Design review of a nanobody against a TonB C-terminal domain-containing protein

The target was a TonB C-terminal domain-containing protein from Xanthomonadaceae, modelled with this sequence: MPMQGQMPPPRYPSAALRRGDAGDVVVRVDVDAAGNPGGVTLVQRSGSRDLDRAAMEAVRHWRFHPAQRNGQPIAGSLDIPFEFKPAQ

The starting nanobody, numbered sequentially along its chain, was: QLQLVETGGGLVKPGGSLRLSCVVSGFSLSNYIMAWVRQAPGKELEWVSDIFSRTDQTYYADSVKGRFTISTDNAKNTLYLQMSSLKPEDTAVYYCARIVFRGNSNKVYWGQGTQVTVSS

Predicted complex (target, then binder):
Amino acid sequence: MPMQGQMPPPRYPSAALRRGDAGDVVVRVDVDAAGNPGGVTLVQRSGSRDLDRAAMEAVRHWRFHPAQRNGQPIAGSLDIPFEFKPAQ
Amino acid sequence: QLQLVETGGGLVKPGGSLRLSCVVSGFSLSNYIMAWVRQAPGKELEWVSDIFSRTDQTYYADSVKGRFTISTDNAKNTLYLQMSSLKPEDTAVYYCARIVFRGNSNKVYWGQGTQVTVSS
């Protein structure tokens, strides 16, 4: 439910990239009825704190389609998977 | 090798139903947000529906709510779009898409699309 064009990618942290850190992160974001992100928690950790933080920070800059109930926007939450791989 | 292959399109009368399938290979679809995106003749791409099957989290565009249902069969690595109460306005090429949020750039991987035509 993220809005297209409102999803700037996470920054691959330089230290993590130099160490070769890689992995998948799943972030849970609370989205208010206006589509703004609120609370952000980790659902799946990558094994690298730097990558996990990068994913969490990225969603704070996103806008979302809010959840709907009976045609009205409401607050909700959703999980966003991220994939960190070194450049290829 | 990553592949997304759509099937199930065709010609159908208004009010009819179709089920689109997207068989994926080279990845497990449950690890990604998967989407159906359509393009009608002369129109921009329209995001129809998406799903994150690990959490059964779904989204529908207002234009299709109540008529379309997105689902997966994770054992078959297959994404579905059940379309009912079809309208001429649903005529488009429908693409299966894999959404990847990744460091420094996001990517969308597309299938080749399947044509749906709703006409008397």

All structures and effects described here came from computation, not from experiment.

The first candidate carried Arg102Val in the binder's CDR3, where the arginine lay against target Glu83. Predicted affinity decreased. The model could not place this variant reliably, so its contacts were unknown, but removing a positive charge beside an acidic residue was a plausible cost.

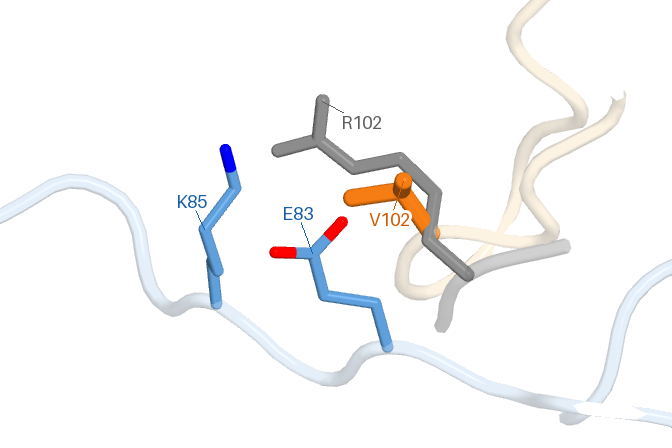
Arg102Val is shown near target Glu83 and Lys85, with the old side chain in gray, the new one in orange and target residues in blue. These views use one predicted model apiece and draw its polar contacts as dashes; the text goes by what most predictions agree on, which may be fewer bonds.

Val100Arg and Arg102Tyr were then made together in the starting design, replacing two CDR3 residues that both touched target Glu83. The pair was predicted to destabilize the complex. No dependable structure emerged. An arginine at 100 apparently did not make up for the one removed from 102, though either edit could have done the harm.

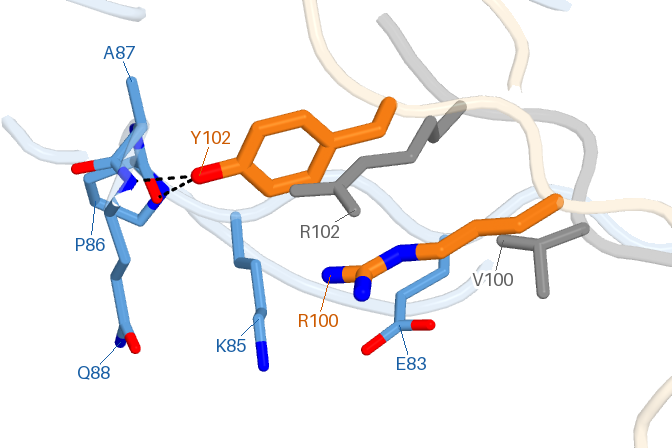
Val100Arg and Arg102Tyr are shown with target Glu83 and Lys85 through Gln88.

Another CDR3 candidate combined Arg98Pro with Gly103Ser. Arg98 formed a salt bridge with target Glu83, while Gly103 only grazed target Pro10, Tyr12, Glu83 and Phe84. By the model, this candidate was less likely to bind than the start. Its pose was uncertain. Proline could not have kept the salt bridge and may have distorted the base of the loop, but its effect was not separated from that of the serine.

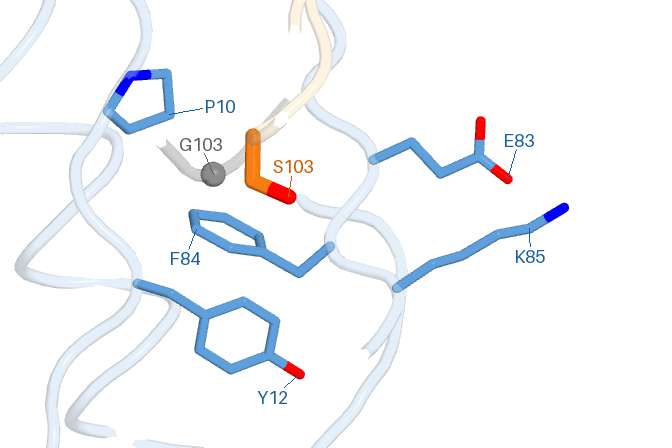
Gly103Ser is shown with target Pro10, Tyr12, Glu83, Phe84 and Lys85.

Gly103Trp, on its own, put a large aromatic side chain in place of that lightly engaged glycine. Predicted binding was essentially unchanged, and the starting design remained the running best. The tryptophan rested against target Tyr12 and Phe84 and hydrogen-bonded to the backbone of target Lys85. In CDR2, binder Phe52 gained contact with target Val26, and binder Thr55 a hydrogen bond to target Asp79. However, binder Asn104 lost its packing and hydrogen bond with target Tyr12, and binder Tyr59 left target His65, so gains and losses may have cancelled.

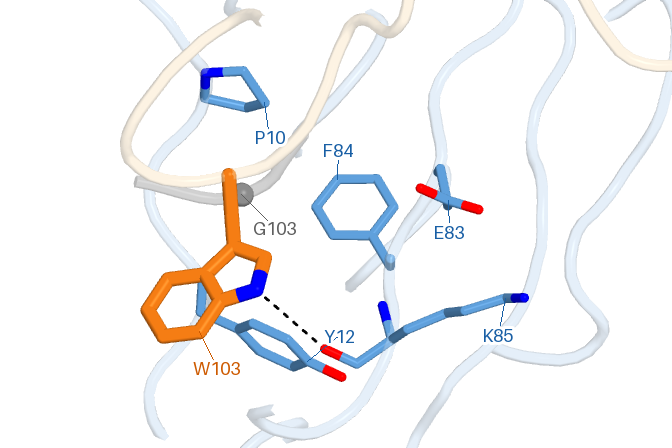
Gly103Trp is shown with target Pro10, Tyr12, Glu83, Phe84 and Lys85.

The next candidate paired Tyr32Trp in CDR1 with Phe101Leu in CDR3. Tyr32 hydrogen-bonded to target Glu83. Phe101 sat among target Met7, Trp62, Ile80 and Phe82, with a backbone-to-backbone hydrogen bond to target Glu83. Predicted affinity stayed about level, and neither edit was kept. Leucine may have been a passable substitute in that hydrophobic patch, but there was no trustworthy pose to confirm it.

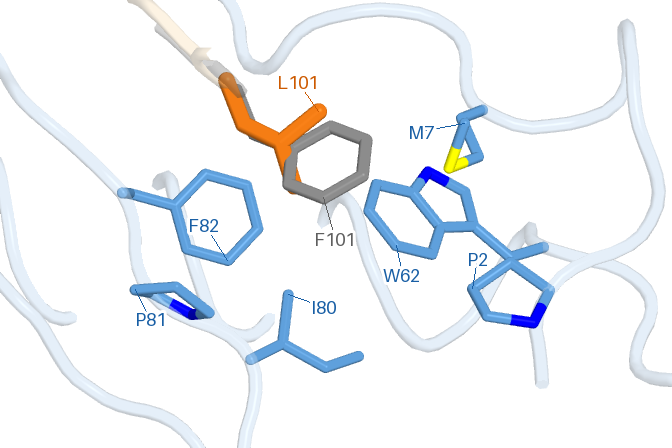
Phe101Leu is shown with target Pro2, Met7, Trp62, Ile80, Pro81 and Phe82.

Phe101Met changed the same phenylalanine, this time alongside Ser105Gly, at a CDR3 serine that just brushed target Pro9. These edits were expected to reduce affinity. The complex could not be modelled with confidence. A flexible methionine may have filled the hydrophobic patch less well than a ring, or the glycine may have loosened the loop.

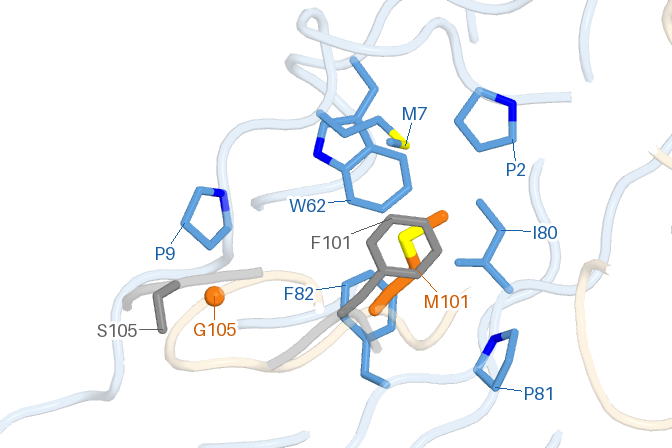
Phe101Met and Ser105Gly are shown with target Met7, Pro9, Trp62, Ile80 and Phe82.

Gly103Pro returned to the binder glycine that skimmed target Pro10, Tyr12, Glu83 and Phe84. It was predicted to stabilize the complex, and this candidate became the running best. Pro103 settled against the aromatic rings of target Tyr12 and Phe84. The contacts gained and lost elsewhere matched those seen with tryptophan, including the release of target Tyr12 by binder Asn104. Because tryptophan had reached the same rings without benefit, proline's advantage probably lay in restricting the loop's backbone to a suitable shape.

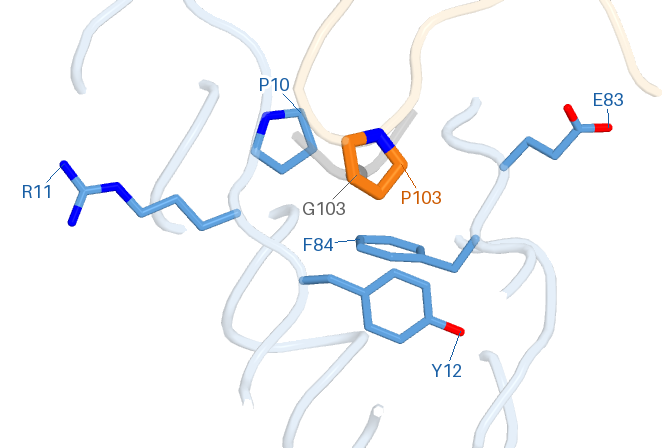
Gly103Pro is shown with target Pro10, Arg11, Tyr12, Glu83 and Phe84.

With Pro103 in place, Tyr32Trp was tried alone, replacing the CDR1 tyrosine that hydrogen-bonded to target Glu83. The candidate was about as likely to bind as the running best, by the model, and Tyr32 stayed. Trp32 spread over target Asp24, Pro81, Phe82 and Glu83 but lacked the hydrogen bond, and the binder's recently gained contacts from Phe52 to target Val26 and Thr55 to target Asp79 disappeared. Broader packing seemed only to offset those losses.

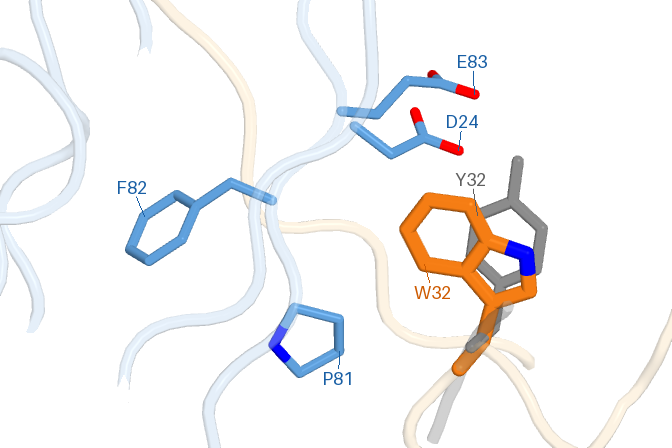
Tyr32Trp is shown with target Asp24, Pro81, Phe82 and Glu83.

Asn104Gly removed the side chain next to the binder's new proline. By then, Asn104 held the target only through a backbone-to-backbone hydrogen bond with Pro10. Predicted affinity increased, and the edit joined Gly103Pro in the running best. Gly104 made only glancing contact with target Pro9 and Pro10 and lacked that hydrogen bond, but binder Pro103 now packed against target Pro10. Glycine tolerates backbone angles that other residues disfavor, which may have let the turn seat its proline more closely.

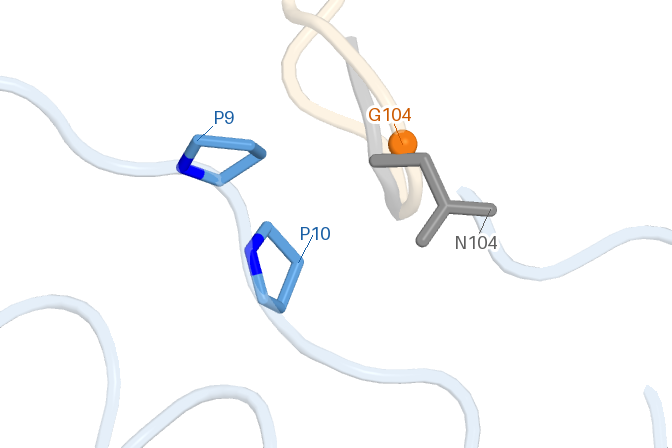
Asn104Gly is shown with target Pro9 and Pro10.

In CDR2, Asp50Leu replaced an aspartate that lay against target Met1. Predicted binding was reduced. Leucine still touched that methionine, but binder Tyr32 lost its packing with target Glu83, and binder Phe52 and Thr55 lost their respective links to target Val26 and Asp79. Although leucine was chemically a good match for methionine, its bulk may have shifted the neighboring loops.

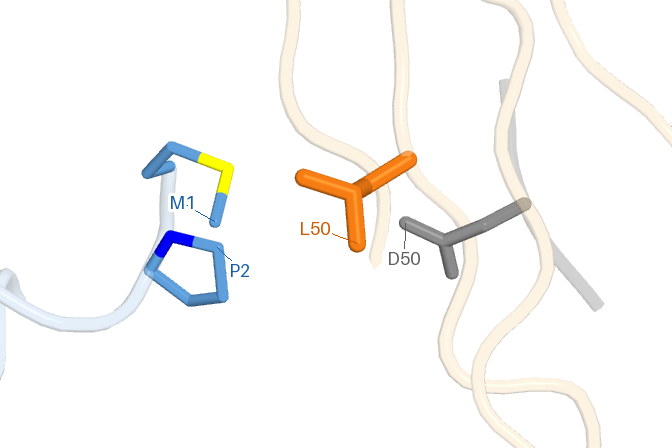
Asp50Leu is shown with target Met1 and Pro2.

Tyr59Glu in CDR2 was tested with Val100Tyr in CDR3. The original tyrosine touched target Met1, and the valine touched target Glu83. Predicted affinity decreased sharply. The model found no convincing arrangement, so the cause remained open. Glutamate would have put a charge beside a nonpolar methionine, while tyrosine might have been too large for the space at 100.

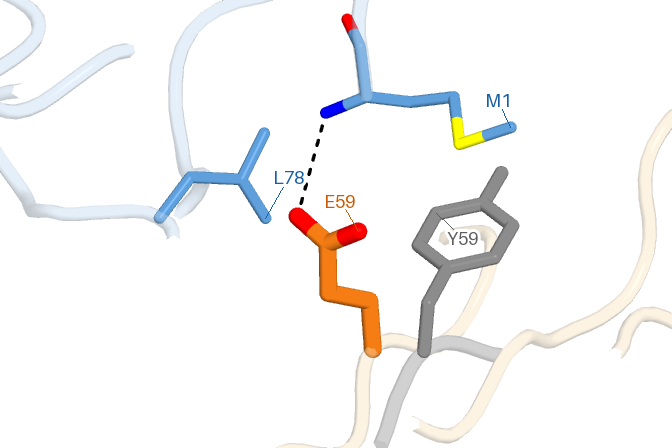
Tyr59Glu is shown with target Met1 and Leu78.

Ile33Phe enlarged a CDR1 residue that rested on target Pro81. The edit was predicted to destabilize the complex. Phe33 reached target Met1, Pro2 and Ile80 as well as Pro81. Binder Trp47 and Tyr59 regained target Gln4 and His65, respectively, and binder Gly104 formed a backbone hydrogen bond with target Pro10. Against that, the binder lost the same Tyr32, Phe52 and Thr55 contacts as with Asp50Leu. The ring may have favored the target's N-terminal segment at the expense of its strands.

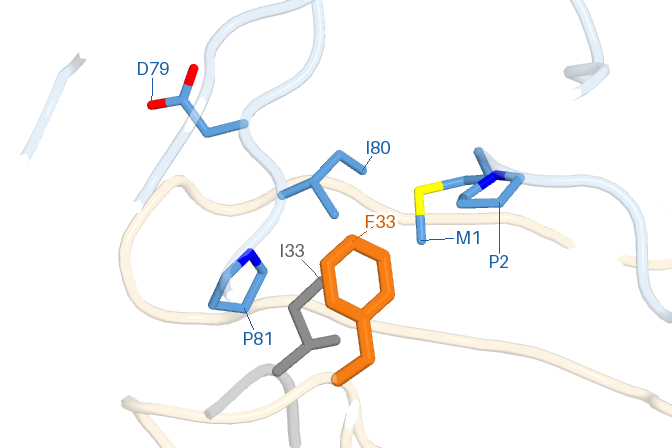
Ile33Phe is shown with target Met1, Pro2, Asp79, Ile80 and Pro81.

Ile33Trp was then combined with Asn31Lys, also in CDR1. Ile33 leaned on target Pro81, whereas Asn31 scarcely reached target Asp24 and Pro81. The pair was expected to enhance affinity, and both edits entered the running best alongside Pro103 and Gly104. Trp33 packed against target Met1, Leu78 and Pro81 and hydrogen-bonded to the backbone of target Asp79, while Lys31 stayed peripheral. The gains at binder Trp47, Tyr59 and Gly104 seen with phenylalanine recurred. Binder Phe52 lost target Val26, and target Asp79 lost its hydrogen bond from binder Thr55 and its packing with binder Gln57. Tryptophan's ring NH, a hydrogen bond donor that phenylalanine lacks, offered a likely explanation, though a contribution from Lys31 could not be excluded.

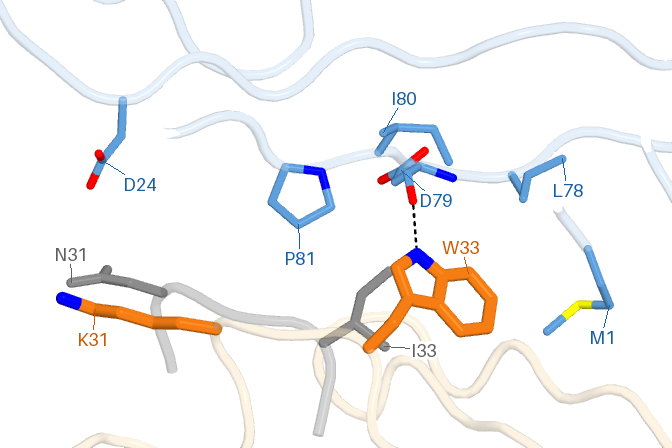
Ile33Trp and Asn31Lys are shown with target Met1, Asp24 and Leu78 through Pro81.

Phe52Val shortened the CDR2 side chain that covered target Asp79 and Pro81. By the model, the candidate was far less likely to bind. Valine hardly reached target Leu78 and Asp79. Binder Trp33 picked up target Pro2, but hydrogen bonds from binder Tyr32, Trp33 and Gly104 to the target all vanished. The phenyl ring therefore appeared both to cover the target strand and to keep other binder residues in position.

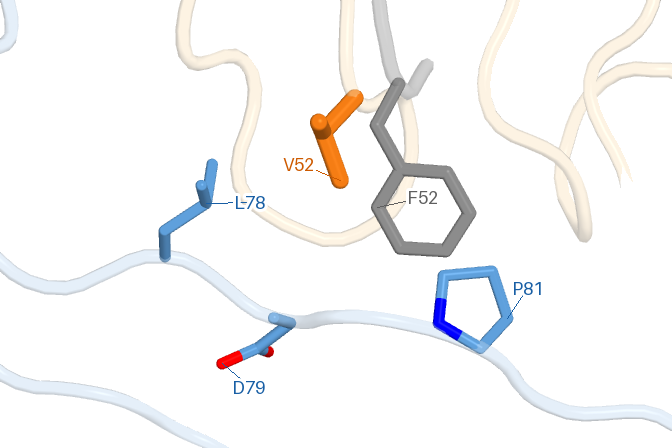
Phe52Val is shown with target Leu78, Asp79 and Pro81.

Trp33Leu and Pro103Tyr came next, as a pair. Binder Trp33 touched target Met1, Leu78 and Pro81 and bonded to the Asp79 backbone, while binder Pro103 lay against target Pro10, Tyr12 and Phe84. Predicted binding was greatly reduced. The resulting structure was too uncertain to read. Leucine could not donate tryptophan's hydrogen bond, and tyrosine lacked proline's backbone constraint, so either or both may have mattered.

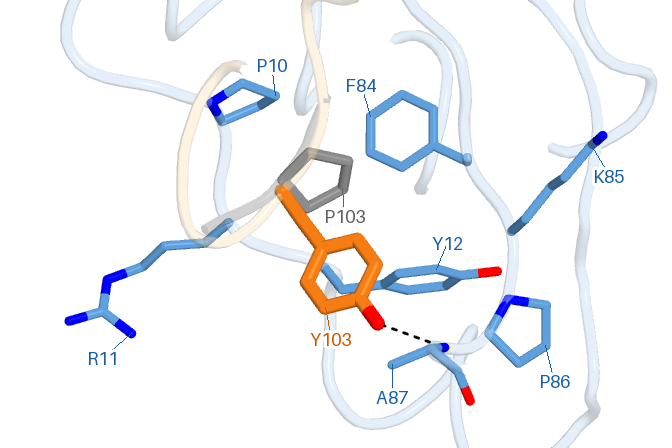
Pro103Tyr is shown with target Pro10 through Tyr12 and Phe84 through Ala87.

Asn106Phe replaced a CDR3 asparagine that hydrogen-bonded to the backbone of target Met7. It was expected to leave affinity about the same, and it was not carried forward. Phe106 nestled among target Met7, Pro9, Pro10, Trp62 and Phe82 without that bond. Elsewhere, binder Trp33, Phe52 and Thr55 gained contacts, while binder Trp47, Tyr59 and Val100 lost them. The added hydrophobic burial may simply have balanced what was given up.

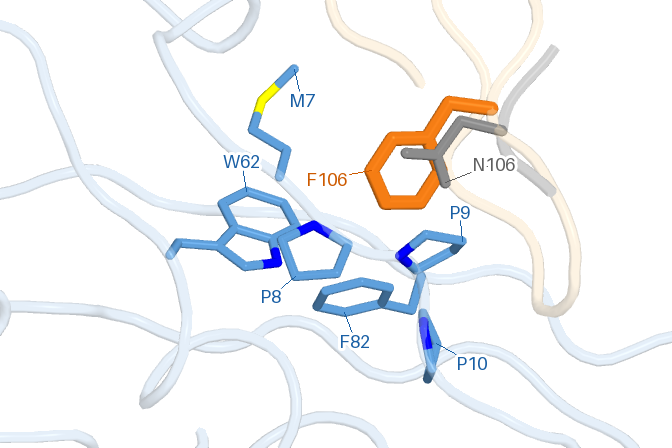
Asn106Phe is shown with target Met7 through Pro10, Trp62 and Phe82.

Another candidate joined Trp33Leu to Gln57Lys in CDR2. Gln57 touched target Leu78 and hydrogen-bonded to the backbones of target Ser77 and Asp79, along the same strand that binder Trp33 engaged. Together the edits were predicted to destabilize the complex severely. Leu33 kept only target Pro81. Lys57 hydrogen-bonded to target Ser77 and touched Asp79, but also brought its positive charge close to target Arg28, and several surrounding contacts rearranged. Charge repulsion and the missing bonds to the Asp79 backbone were plausible causes, although neither edit was tested alone.

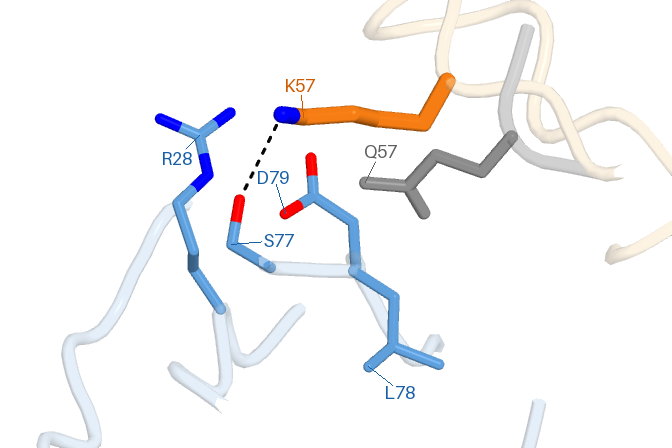
Gln57Lys is shown with target Arg28, Ser77, Leu78 and Asp79.

Pro103Ile exchanged the CDR3 proline lying against target Pro10, Tyr12 and Phe84 for another nonpolar residue. Predicted affinity decreased by a large margin. Isoleucine touched the same target residues, so the contacts did not explain the drop. The result fitted the idea that backbone shape mattered here, since a beta-branched residue might suit this turn poorly where glycine and tryptophan had been tolerated and proline favored.

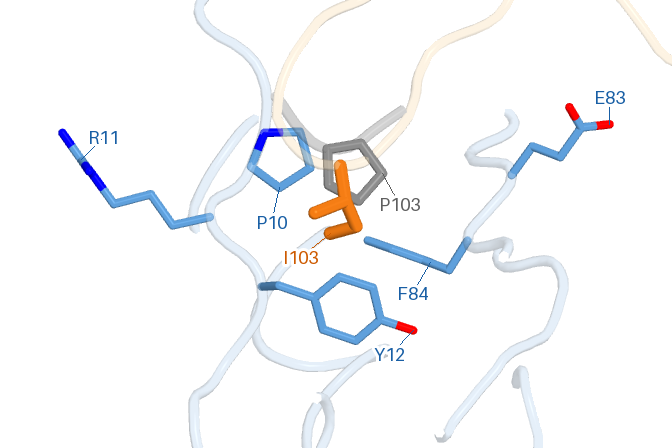
Pro103Ile is shown with target Pro10, Arg11, Tyr12, Glu83 and Phe84.

The best design overall carried Asn31Lys, Ile33Trp, Gly103Pro and Asn104Gly. Its predicted binding was greatly improved over the start, and its interface was modelled with confidence. Its sequence was: QLQLVETGGGLVKPGGSLRLSCVVSGFSLSKYWMAWVRQAPGKELEWVSDIFSRTDQTYYADSVKGRFTISTDNAKNTLYLQMSSLKPEDTAVYYCARIVFRPGSNKVYWGQGTQVTVSS

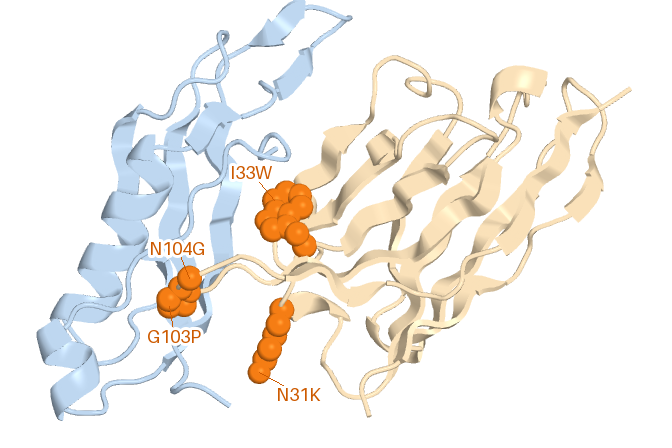
The whole final complex is shown with the target in pale blue, the binder in pale orange and the side chains that differ from the start as orange spheres.

Taken together, the predictions favored a binder that followed the target strand from Ser77 to Phe84, combining aromatic packing with hydrogen bonds to its backbone. In CDR1 and CDR2, that meant a phenyl ring at 52 over target Asp79 and Pro81 and, on the evidence of paired edits, tryptophan at 33 and a neutral glutamine at 57 to bond with the strand. In CDR3, the clearest preference was for proline at 103 followed by glycine, set against target Pro10, Tyr12 and Phe84. Binder Phe101 filled the hydrophobic patch around target Trp62, where leucine was possibly tolerated. Binder Tyr32 and Val100 met target Glu83, and binder Asp50 and Tyr59 met target Met1. Binder positions 32 and 106 accepted larger aromatics without predicted gain.

The predictions disfavored valine at binder position 52 or 102, leucine at 50, phenylalanine at 33 and isoleucine at 103. Less certainly, because the edits came in pairs, they also argued against leucine at 33, a positive charge at 57 near target Arg28, an acid at 59, proline at 98 and bulky residues at 100. Extra contact surface alone did not raise predicted affinity, which appeared to depend more on loop shape and well-placed hydrogen bonds to the target's backbone.